User: A glycine, with no side chain of its own, lies in a helix among the hydrophobic residues of a site on a betaproteobacterial acyl-CoA thioesterase. I have a 65-residue minibinder for that site.

Target: MTAPAHTAFPAEADVHLVELVRPADANTHGTLFAPNGLALAGRTAYLAARLYCTQPVVMAAATRLDFVAPVPVGALLHLQAAVTRRGRSSITVRVEGWLDGCGTRALRGEFEMVAVDAHGRPTPVTPRPSRDEPIRYFHQG

Starting binder: MRSERGRRLFKQAVRLFFQVPQKSEDGKILQAILGNLLEGNPTPEELEKMEKALDEVEENVKKNQ

Predicted complex (target, then binder):
């Protein structure tokens, strides 16, 4: 599965989800309500971070968050996340979202995740060994 | 989030959004705030009301820890 030709995506993504947009996820105009889109993007970013390191993570921030195009009810939304940067205790994850079929870019964002110890305090990241292929699956939400 | 106040409130709202059950009263408040910040164009008066609500949600989260 590749990103749309007119949109630049990472050559390799750590996580790729496909989500069905349901009526319960919509605003009054029949398109994905932005907070629910944020939740989907955050979950995708969380998965990438959890698969990147051996420790639990928490979300500290979301930046560069754009809802580029409306996502109608019934659409299949592709969500792709990749780790783009690592700090001492932090992991930056970029998320891109687009509509199945037409490939219209729908959302994007960057999420700062922090590795934590058993008490919820930041701890240095311990990355997992590198993978040769990205993790892919289809989610039936 | 063009203003410094709006950006600060957005960061607070997002952090709390991922700490609170979405179906709870606080979760519904956070959804409404984030909906306005992401889909709306809040006035300074609306931002002030959001700030008070976010501070209350954050206080509730601390009490449940």
């Amino acid at each position: 599965m590749t990103a749309p030709a007119h949109t630049a995506f990472p050559a390799e993504a750590d996580v790729h989800l496909v989500e069905l947009v349901r009526p319960a996820d919509a605003n009054t105009h029949g398109t994905l309500f932005a907070p629910n889109g944020l939740a989907l993007a955050g979950r995708t970013a969380y998965l990438a971070a959890r698969l990147y390191c051996t420790q639990p993570v928490v979300m500290a921030a979301a930046t560069r968050l754009d809802f580029v195009a409306p996502v109608p009810v019934g659409a299949l939304l592709h969500l792709q996340a990749a780790v783009t940067r690592r700090g001492r205790s932090s992991i930056t994850v970029r998320v891109e979202g687009w509509l199945d079929g037409c490939g219209t870019r729908a959302l994007r964002g960057e999420f700062e995740m922090v590795a934590v110890d058993a008490h919820g305090r930041p701890t240095p990241v311990t990355p997992r060994p590198s993978r040769d292929e990205p993790i892919r699956y289809f989610h039936q939400g | 989030m063009r203003s410094e106040r709006g950006r600060r409130l957005f960061k607070q709202a997002v952090r709390l959004f991922f700490q609170v059950p979405q179906k709870s009263e606080d979760g519904k408040i956070l959804q409404a705030i984030l909906g306005n910040l992401l889909e709306g164009n809040p006035t300074p008066e609306e931002l002030e009301k959001m700030e008070k609500a976010l501070d209350e949600v954050e206080e509730n989260v601390k009490k449940n820890q």

Advisor: That is target Gly42, which the binder's first helix faces, while its second helix lies along target Phe33 to Asn36. All structures and binding changes here are computed predictions, not laboratory measurements. Each design edits the baseline, meaning the best design so far.

User: Describe the change in predicted affinity from editing binder Phe10 to Leu and Leu34 to Phe.

Advisor: Predicted affinity falls sharply. Phe10, in the first helix, rests on target Leu65, and Leu34, in the second, on target Pro35. Both positions stay hydrophobic, so shape may matter, but the design has no reliable pose to show which edit hurts. The baseline stays.

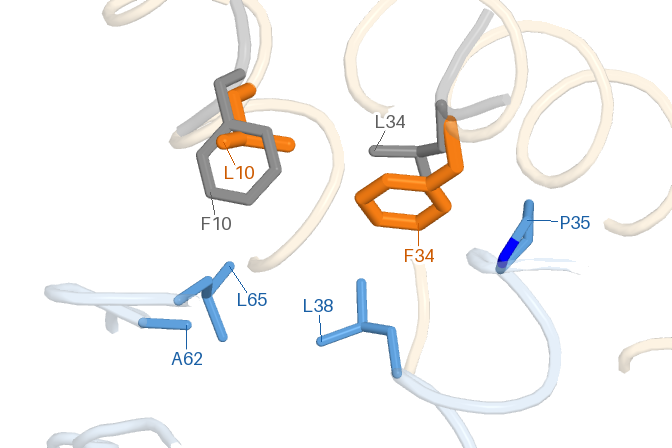
Phe10 to Leu and Leu34 to Phe near target Pro35 and Leu65, with old side chains gray, new ones orange and target residues blue. These views use one predicted model apiece and draw its polar contacts as dashes; the text follows the consensus of the predictions, so the two can differ.

User: How do Phe18 to Ser and Leu34 to Lys alter the binder's recognition of the target?

Advisor: Predicted recognition worsens greatly, leaving the pose uncertain. Binder Phe18 covers target Leu38, Ala39, Gly42 and Met59. A small polar serine there and a charge beside target Pro35 both plausibly suit these nonpolar surfaces poorly.

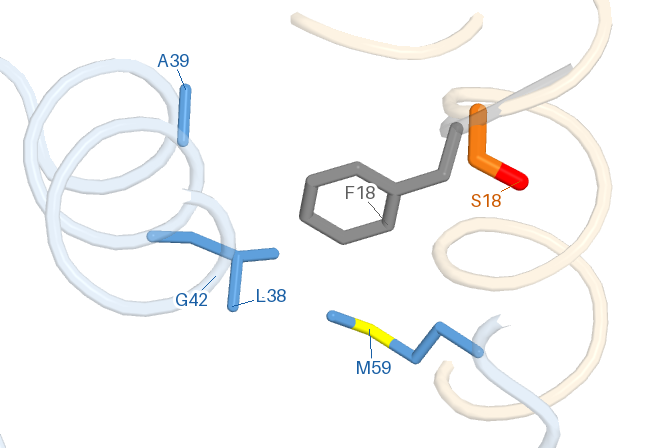
Phe18 to Ser, overlaid on the earlier pose, near target Leu38, Gly42 and Met59.

User: Tell me if Gln31 to His with Leu34 to Ala compromises binding.

Advisor: Yes, predicted binding is compromised. Histidine keeps glutamine's contact with target Pro35 and hydrogen bond to Asn36, and adds Phe33. Alanine still touches target Pro35, so the contacts offer no clear explanation, though it probably buries less surface.

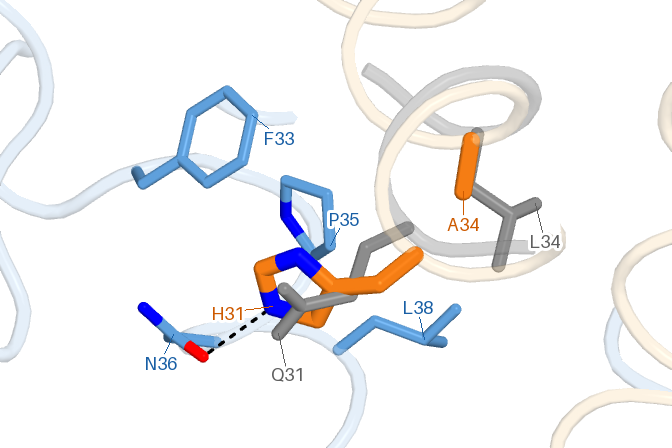
Gln31 to His and Leu34 to Ala near target Phe33, Pro35 and Asn36.

User: Are Val14 to Glu and Gly35 to Met likely to make the binder stickier?

Advisor: No, it is predicted to be far less sticky, with no dependable placement. Binder Val14 meets target Ala62, while Gly35 grazes target Phe33 and Pro35. A buried charge or crowding by methionine could be responsible.

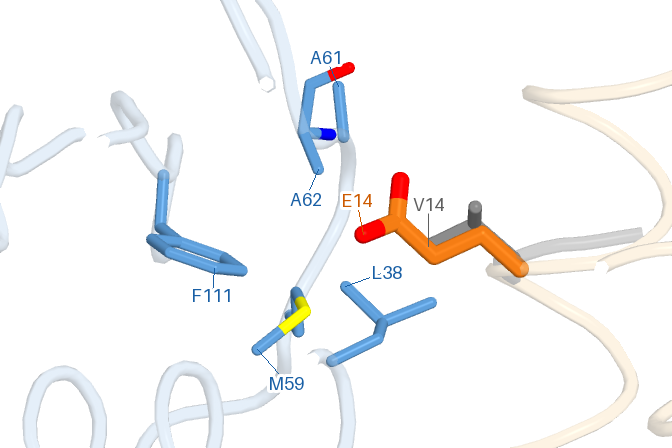
Val14 to Glu, overlaid on the earlier pose, near target Leu38, Met59 and Ala62.

User: Suppose Gln31 to Thr and Asn60 to Arg are introduced. What happens to binding?

Advisor: It is predicted to improve greatly, and both edits enter the baseline. Thr31 gives up the hydrogen bond to target Asn36 but touches Phe33 as well as Pro35. Binder Gln22, in a loop, now bonds to that asparagine, and binder Leu38 gains target Pro35. Position 60, in the third helix, makes no lasting contact before or after, so compact threonine seems the likelier cause, though it is never tested alone.

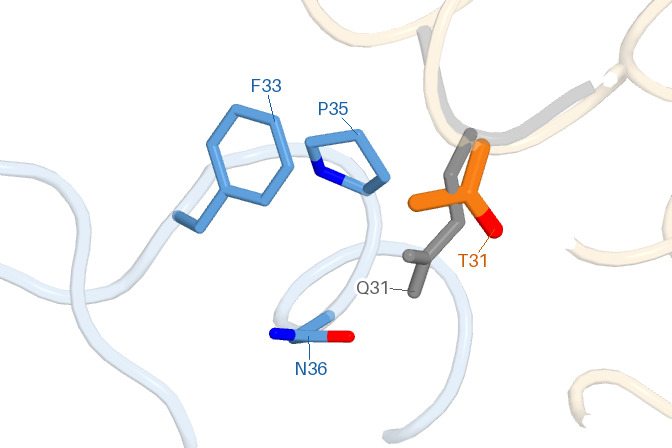
Gln31 to Thr near target Phe33, Pro35 and Asn36.

User: Describe the change in predicted affinity from Phe18 to Leu and Glu39 to Ala.

Advisor: Predicted affinity falls steeply, and no trustworthy pose emerges. In this baseline, Phe18 also reaches target Phe111, while binder Glu39 hydrogen-bonds to target Asn27 and the backbone of Ala34. Leucine lacks the ring and alanine the carboxylate, so either loss could matter.

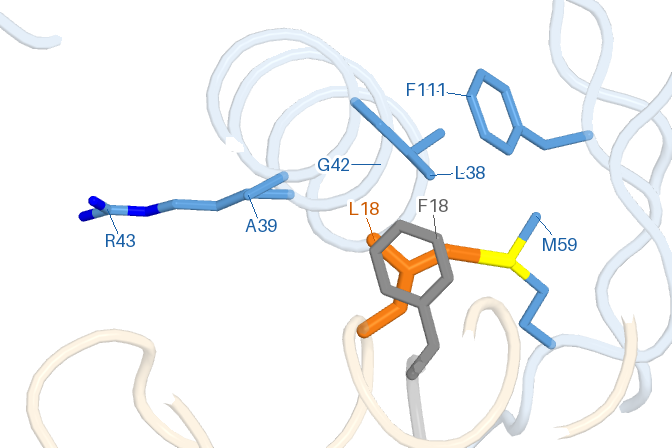
Phe18 to Leu near target Gly42, Met59 and Phe111.

User: How do Phe18 to Tyr and Glu39 to Asp alter recognition?

Advisor: Modelled recognition is much worse, with the binder's placement unresolved. Both edits are conservative, but tyrosine may push a hydroxyl into a nonpolar pocket, and aspartate may be too short to reach target Asn27 and Ala34.

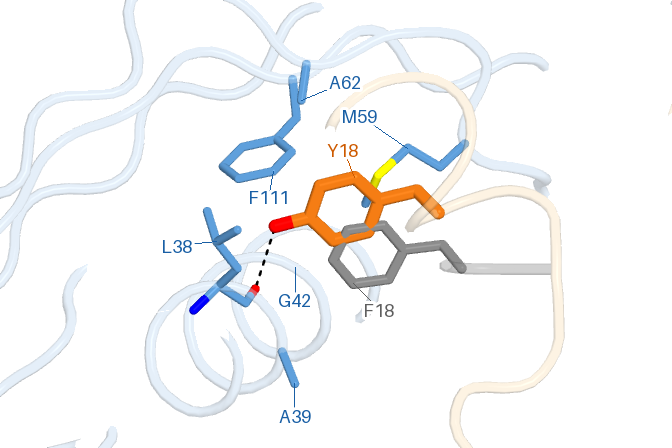
Phe18 to Tyr near target Gly42, Met59 and Phe111.

User: Tell me if Arg15 to Ala with Glu39 to Gln compromises binding.

Advisor: Yes, predicted binding weakens. Position 15 only brushes the target, at Ala60 before and Met59 after. Gln39 still touches target Ala34 but loses Phe33 and the hydrogen bonds, and binder Phe18 loses target Phe111. Glutamine is about glutamate's size, which suggests that the carboxylate matters.

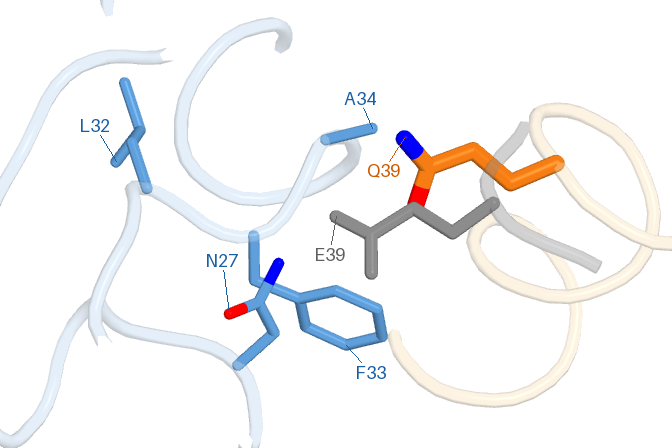
Glu39 to Gln near target Asn27, Phe33 and Ala34.

User: Are binder Gln22 to Glu and Leu38 to Tyr likely to make it stickier?

Advisor: No, the prediction is much less sticky, without a settled pose. Binder Leu38 fits against target Ala34, Pro35 and Phe67, where tyrosine may be too bulky. Glutamate at 22 also removes an amide that can donate a hydrogen bond to target Asn36.

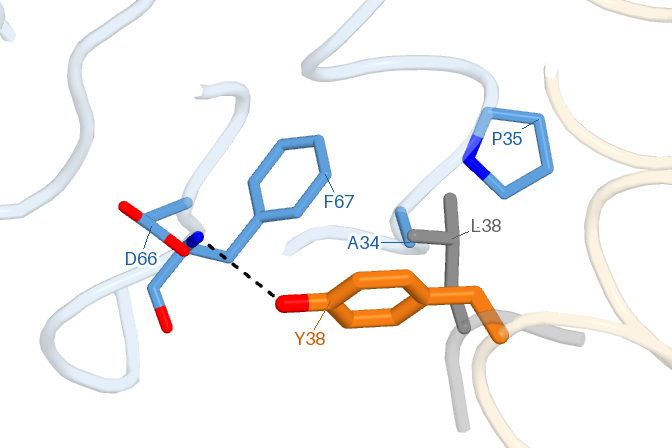
Binder Leu38 to Tyr near target Ala34, Pro35 and Phe67.

User: Suppose the binder takes Phe10 to Leu and Leu38 to Asp. What happens?

Advisor: Binding is expected to weaken severely, and the new contacts cannot be assigned. Aspartate brings charge to the hydrophobic patch around target Phe67, probably at the cost of shedding water, while leucine offers target Leu65 less surface.

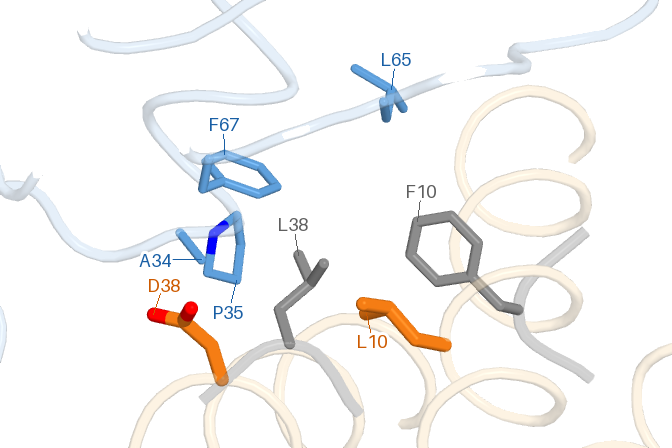
Binder Leu38 to Asp and Phe10 to Leu near target Ala34, Leu65 and Phe67.

User: Describe the change in predicted affinity from Val14 to Ala and Gln22 to Arg.

Advisor: Predicted affinity rises, and both edits join the baseline. Val14 by now leans on target Leu38, whereas alanine only skims that residue and Ala62. Arg22 keeps the hydrogen bond to target Asn36. Binder Leu34 gains target Leu38 and Glu39 settles against target Asn27, although binder Leu38 loses target Pro35. A smaller residue at 14 may let the helices seat better, but arginine could contribute too.

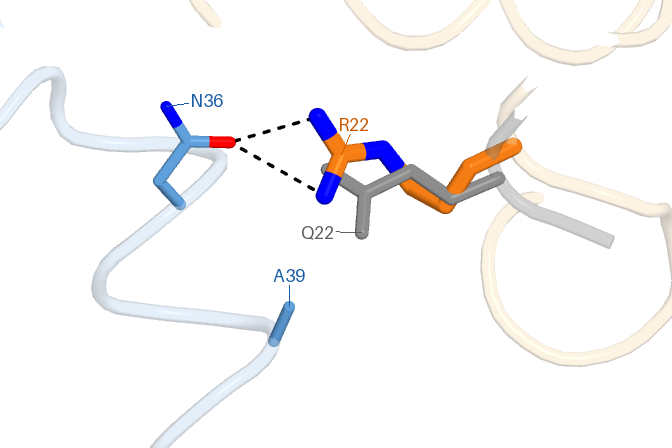
Gln22 to Arg near target Asn36 and Ala39.

User: How do Ala14 to Ile and Phe18 to Leu alter recognition?

Advisor: Predicted recognition worsens greatly. Ile14 gains firmer contact, with target Ala62 and Leu65. Leu18 keeps target Met59 and Phe111 but trades Leu38, Ala39 and Gly42 for Ala61 and Ala62. Binder Phe10 loses target Leu65, and Leu34 loses target Leu38. New contacts from binder Phe17 and Leu38 to target Pro35 apparently cannot compensate.

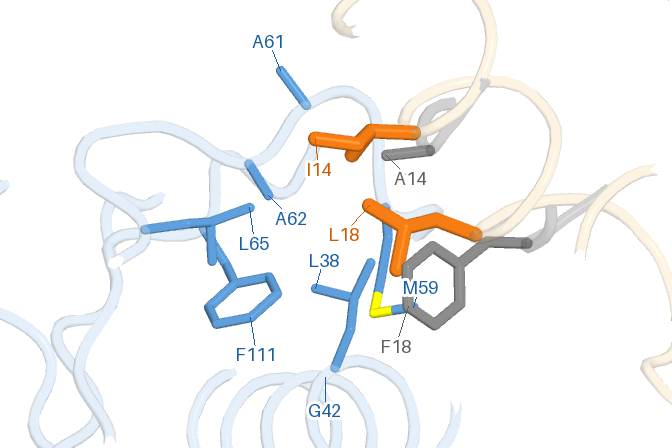
Ala14 to Ile and Phe18 to Leu near target Gly42, Met59, Ala62 and Leu65.

User: Tell me if Arg22 to Gly with Glu39 to Arg compromises binding.

Advisor: Yes, predicted binding suffers badly, and the docking is uncertain. Glycine removes the side chain that bonds to target Asn36. Arginine at 39 reverses the charge and offers hydrogen-bond donors where target Asn27 and Ala34 seem to favor an acceptor.

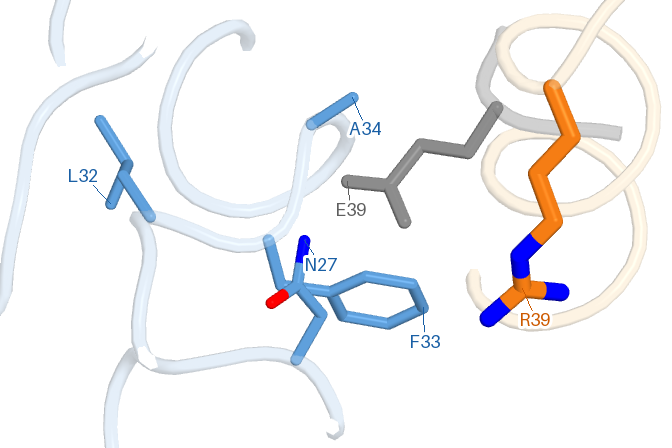
Glu39 to Arg, overlaid on the earlier pose, near target Asn27, Phe33 and Ala34.

User: Are Arg15 to Gln and Glu39 to Tyr likely to make the binder stickier?

Advisor: No, it is modelled as far less sticky, with no convincing pose. Arg15 hardly reaches target Ala60, so suspicion falls mainly on tyrosine, whose bulky ring is unlikely to reproduce glutamate's hydrogen bonds.

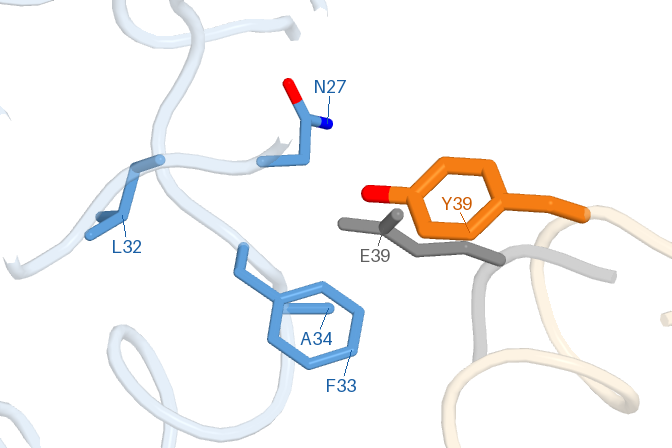
Glu39 to Tyr near target Asn27, Phe33 and Ala34.

User: Suppose Phe18 to Asn and Leu38 to Phe go into the binder. What happens?

Advisor: Predicted binding drops heavily, leaving no reliable arrangement. Asparagine is small and polar for the pocket over target Gly42, and phenylalanine may crowd leucine's place against target Ala34, Leu65 and Phe67.

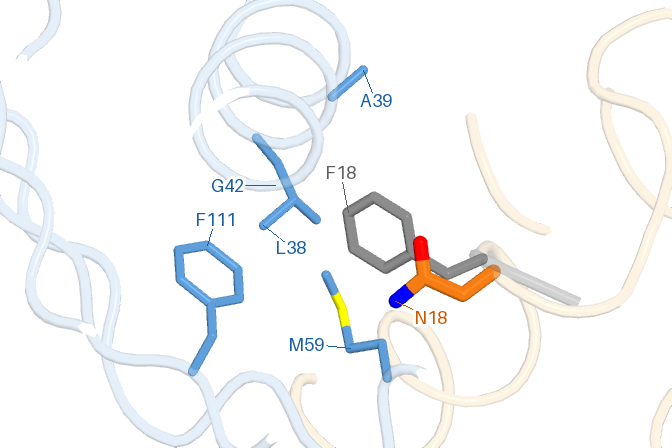
Phe18 to Asn, overlaid on the earlier pose, near target Gly42, Met59 and Phe111.

User: Describe the change in predicted affinity from Leu34 to Ile and Glu39 to Arg.

Advisor: Predicted affinity falls sharply. Ile34 retains target Pro35 and Leu38, but Arg39 abandons target Asn27, Phe33 and Ala34 for Phe67, and binder Phe10 loses target Leu65. The missing hydrogen bonds are the likeliest cause, though isoleucine may share the blame.

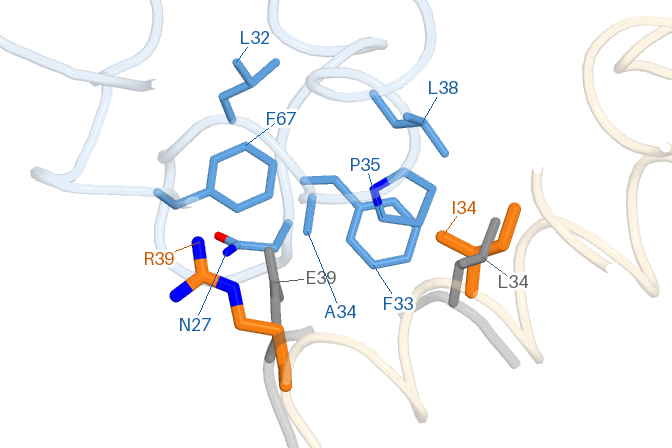
Leu34 to Ile and Glu39 to Arg near target Asn27, Ala34, Pro35 and Phe67.

User: How do Phe10 to Leu and Leu30 to Ala alter recognition?

Advisor: Predicted recognition worsens. Leu10 still meets target Leu65, and binder position 30 has no persistent contact either way. Binder Lys11 and Phe17 even gain target Thr63 and Pro35, respectively, so the contacts do not explain the decline.

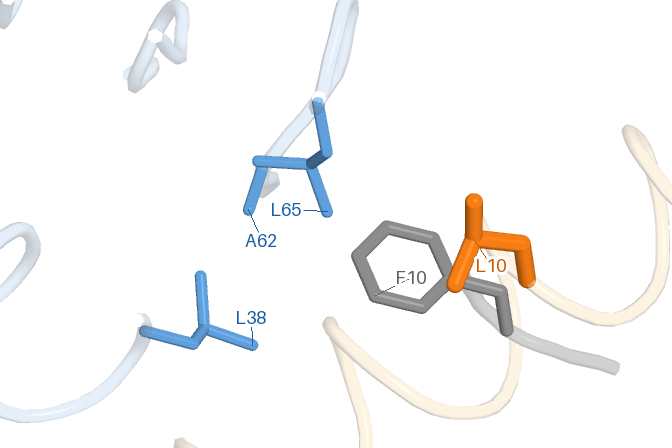
Phe10 to Leu near target Leu38, Ala62 and Leu65.

User: Which design is best overall, and what does this target want?

Advisor: The best carries Val14 to Ala, Gln22 to Arg, Gln31 to Thr and Asn60 to Arg. Its predicted binding is far better than the starting design's, with a confidently modelled interface.

Final binder: MRSERGRRLFKQAARLFFQVPRKSEDGKILTAILGNLLEGNPTPEELEKMEKALDEVEERVKKNQ

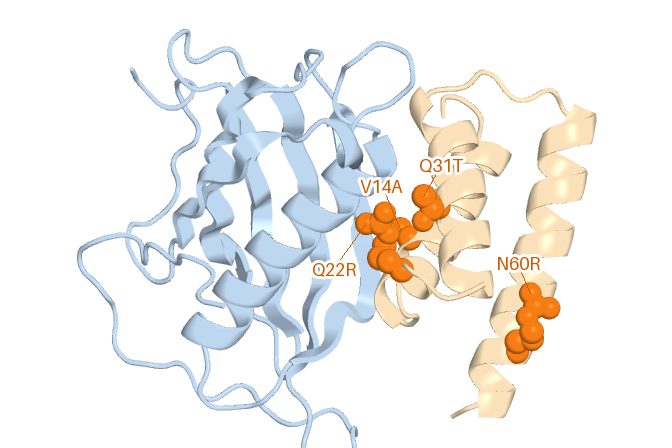
The final complex, with the target pale blue, the binder pale orange and side chains that differ from the start as orange spheres.

Because the edits come in pairs, individual preferences are inferences. The predictions favor aromatics on the binder's first helix: Phe18 over target Gly42, Met59 and Phe111, and Phe10 on target Leu65. Phe17, never edited, covers target Leu38 and Ala39. On the second helix they favor compact Thr31 and aliphatic Leu34 around target Pro35, with binder Leu38 against target Ala34, Leu65 and Phe67.

For polar contacts, they favor Glu39 bonding to target Asn27 and the Ala34 backbone, and a long hydrogen-bond donor such as Arg22 for target Asn36. Binder position 14 fares best small. They disfavor replacing Phe18 or Glu39, putting charge at binder positions 14, 34 or 38, and swapping the leucines at 34 and 38 for aromatic rings.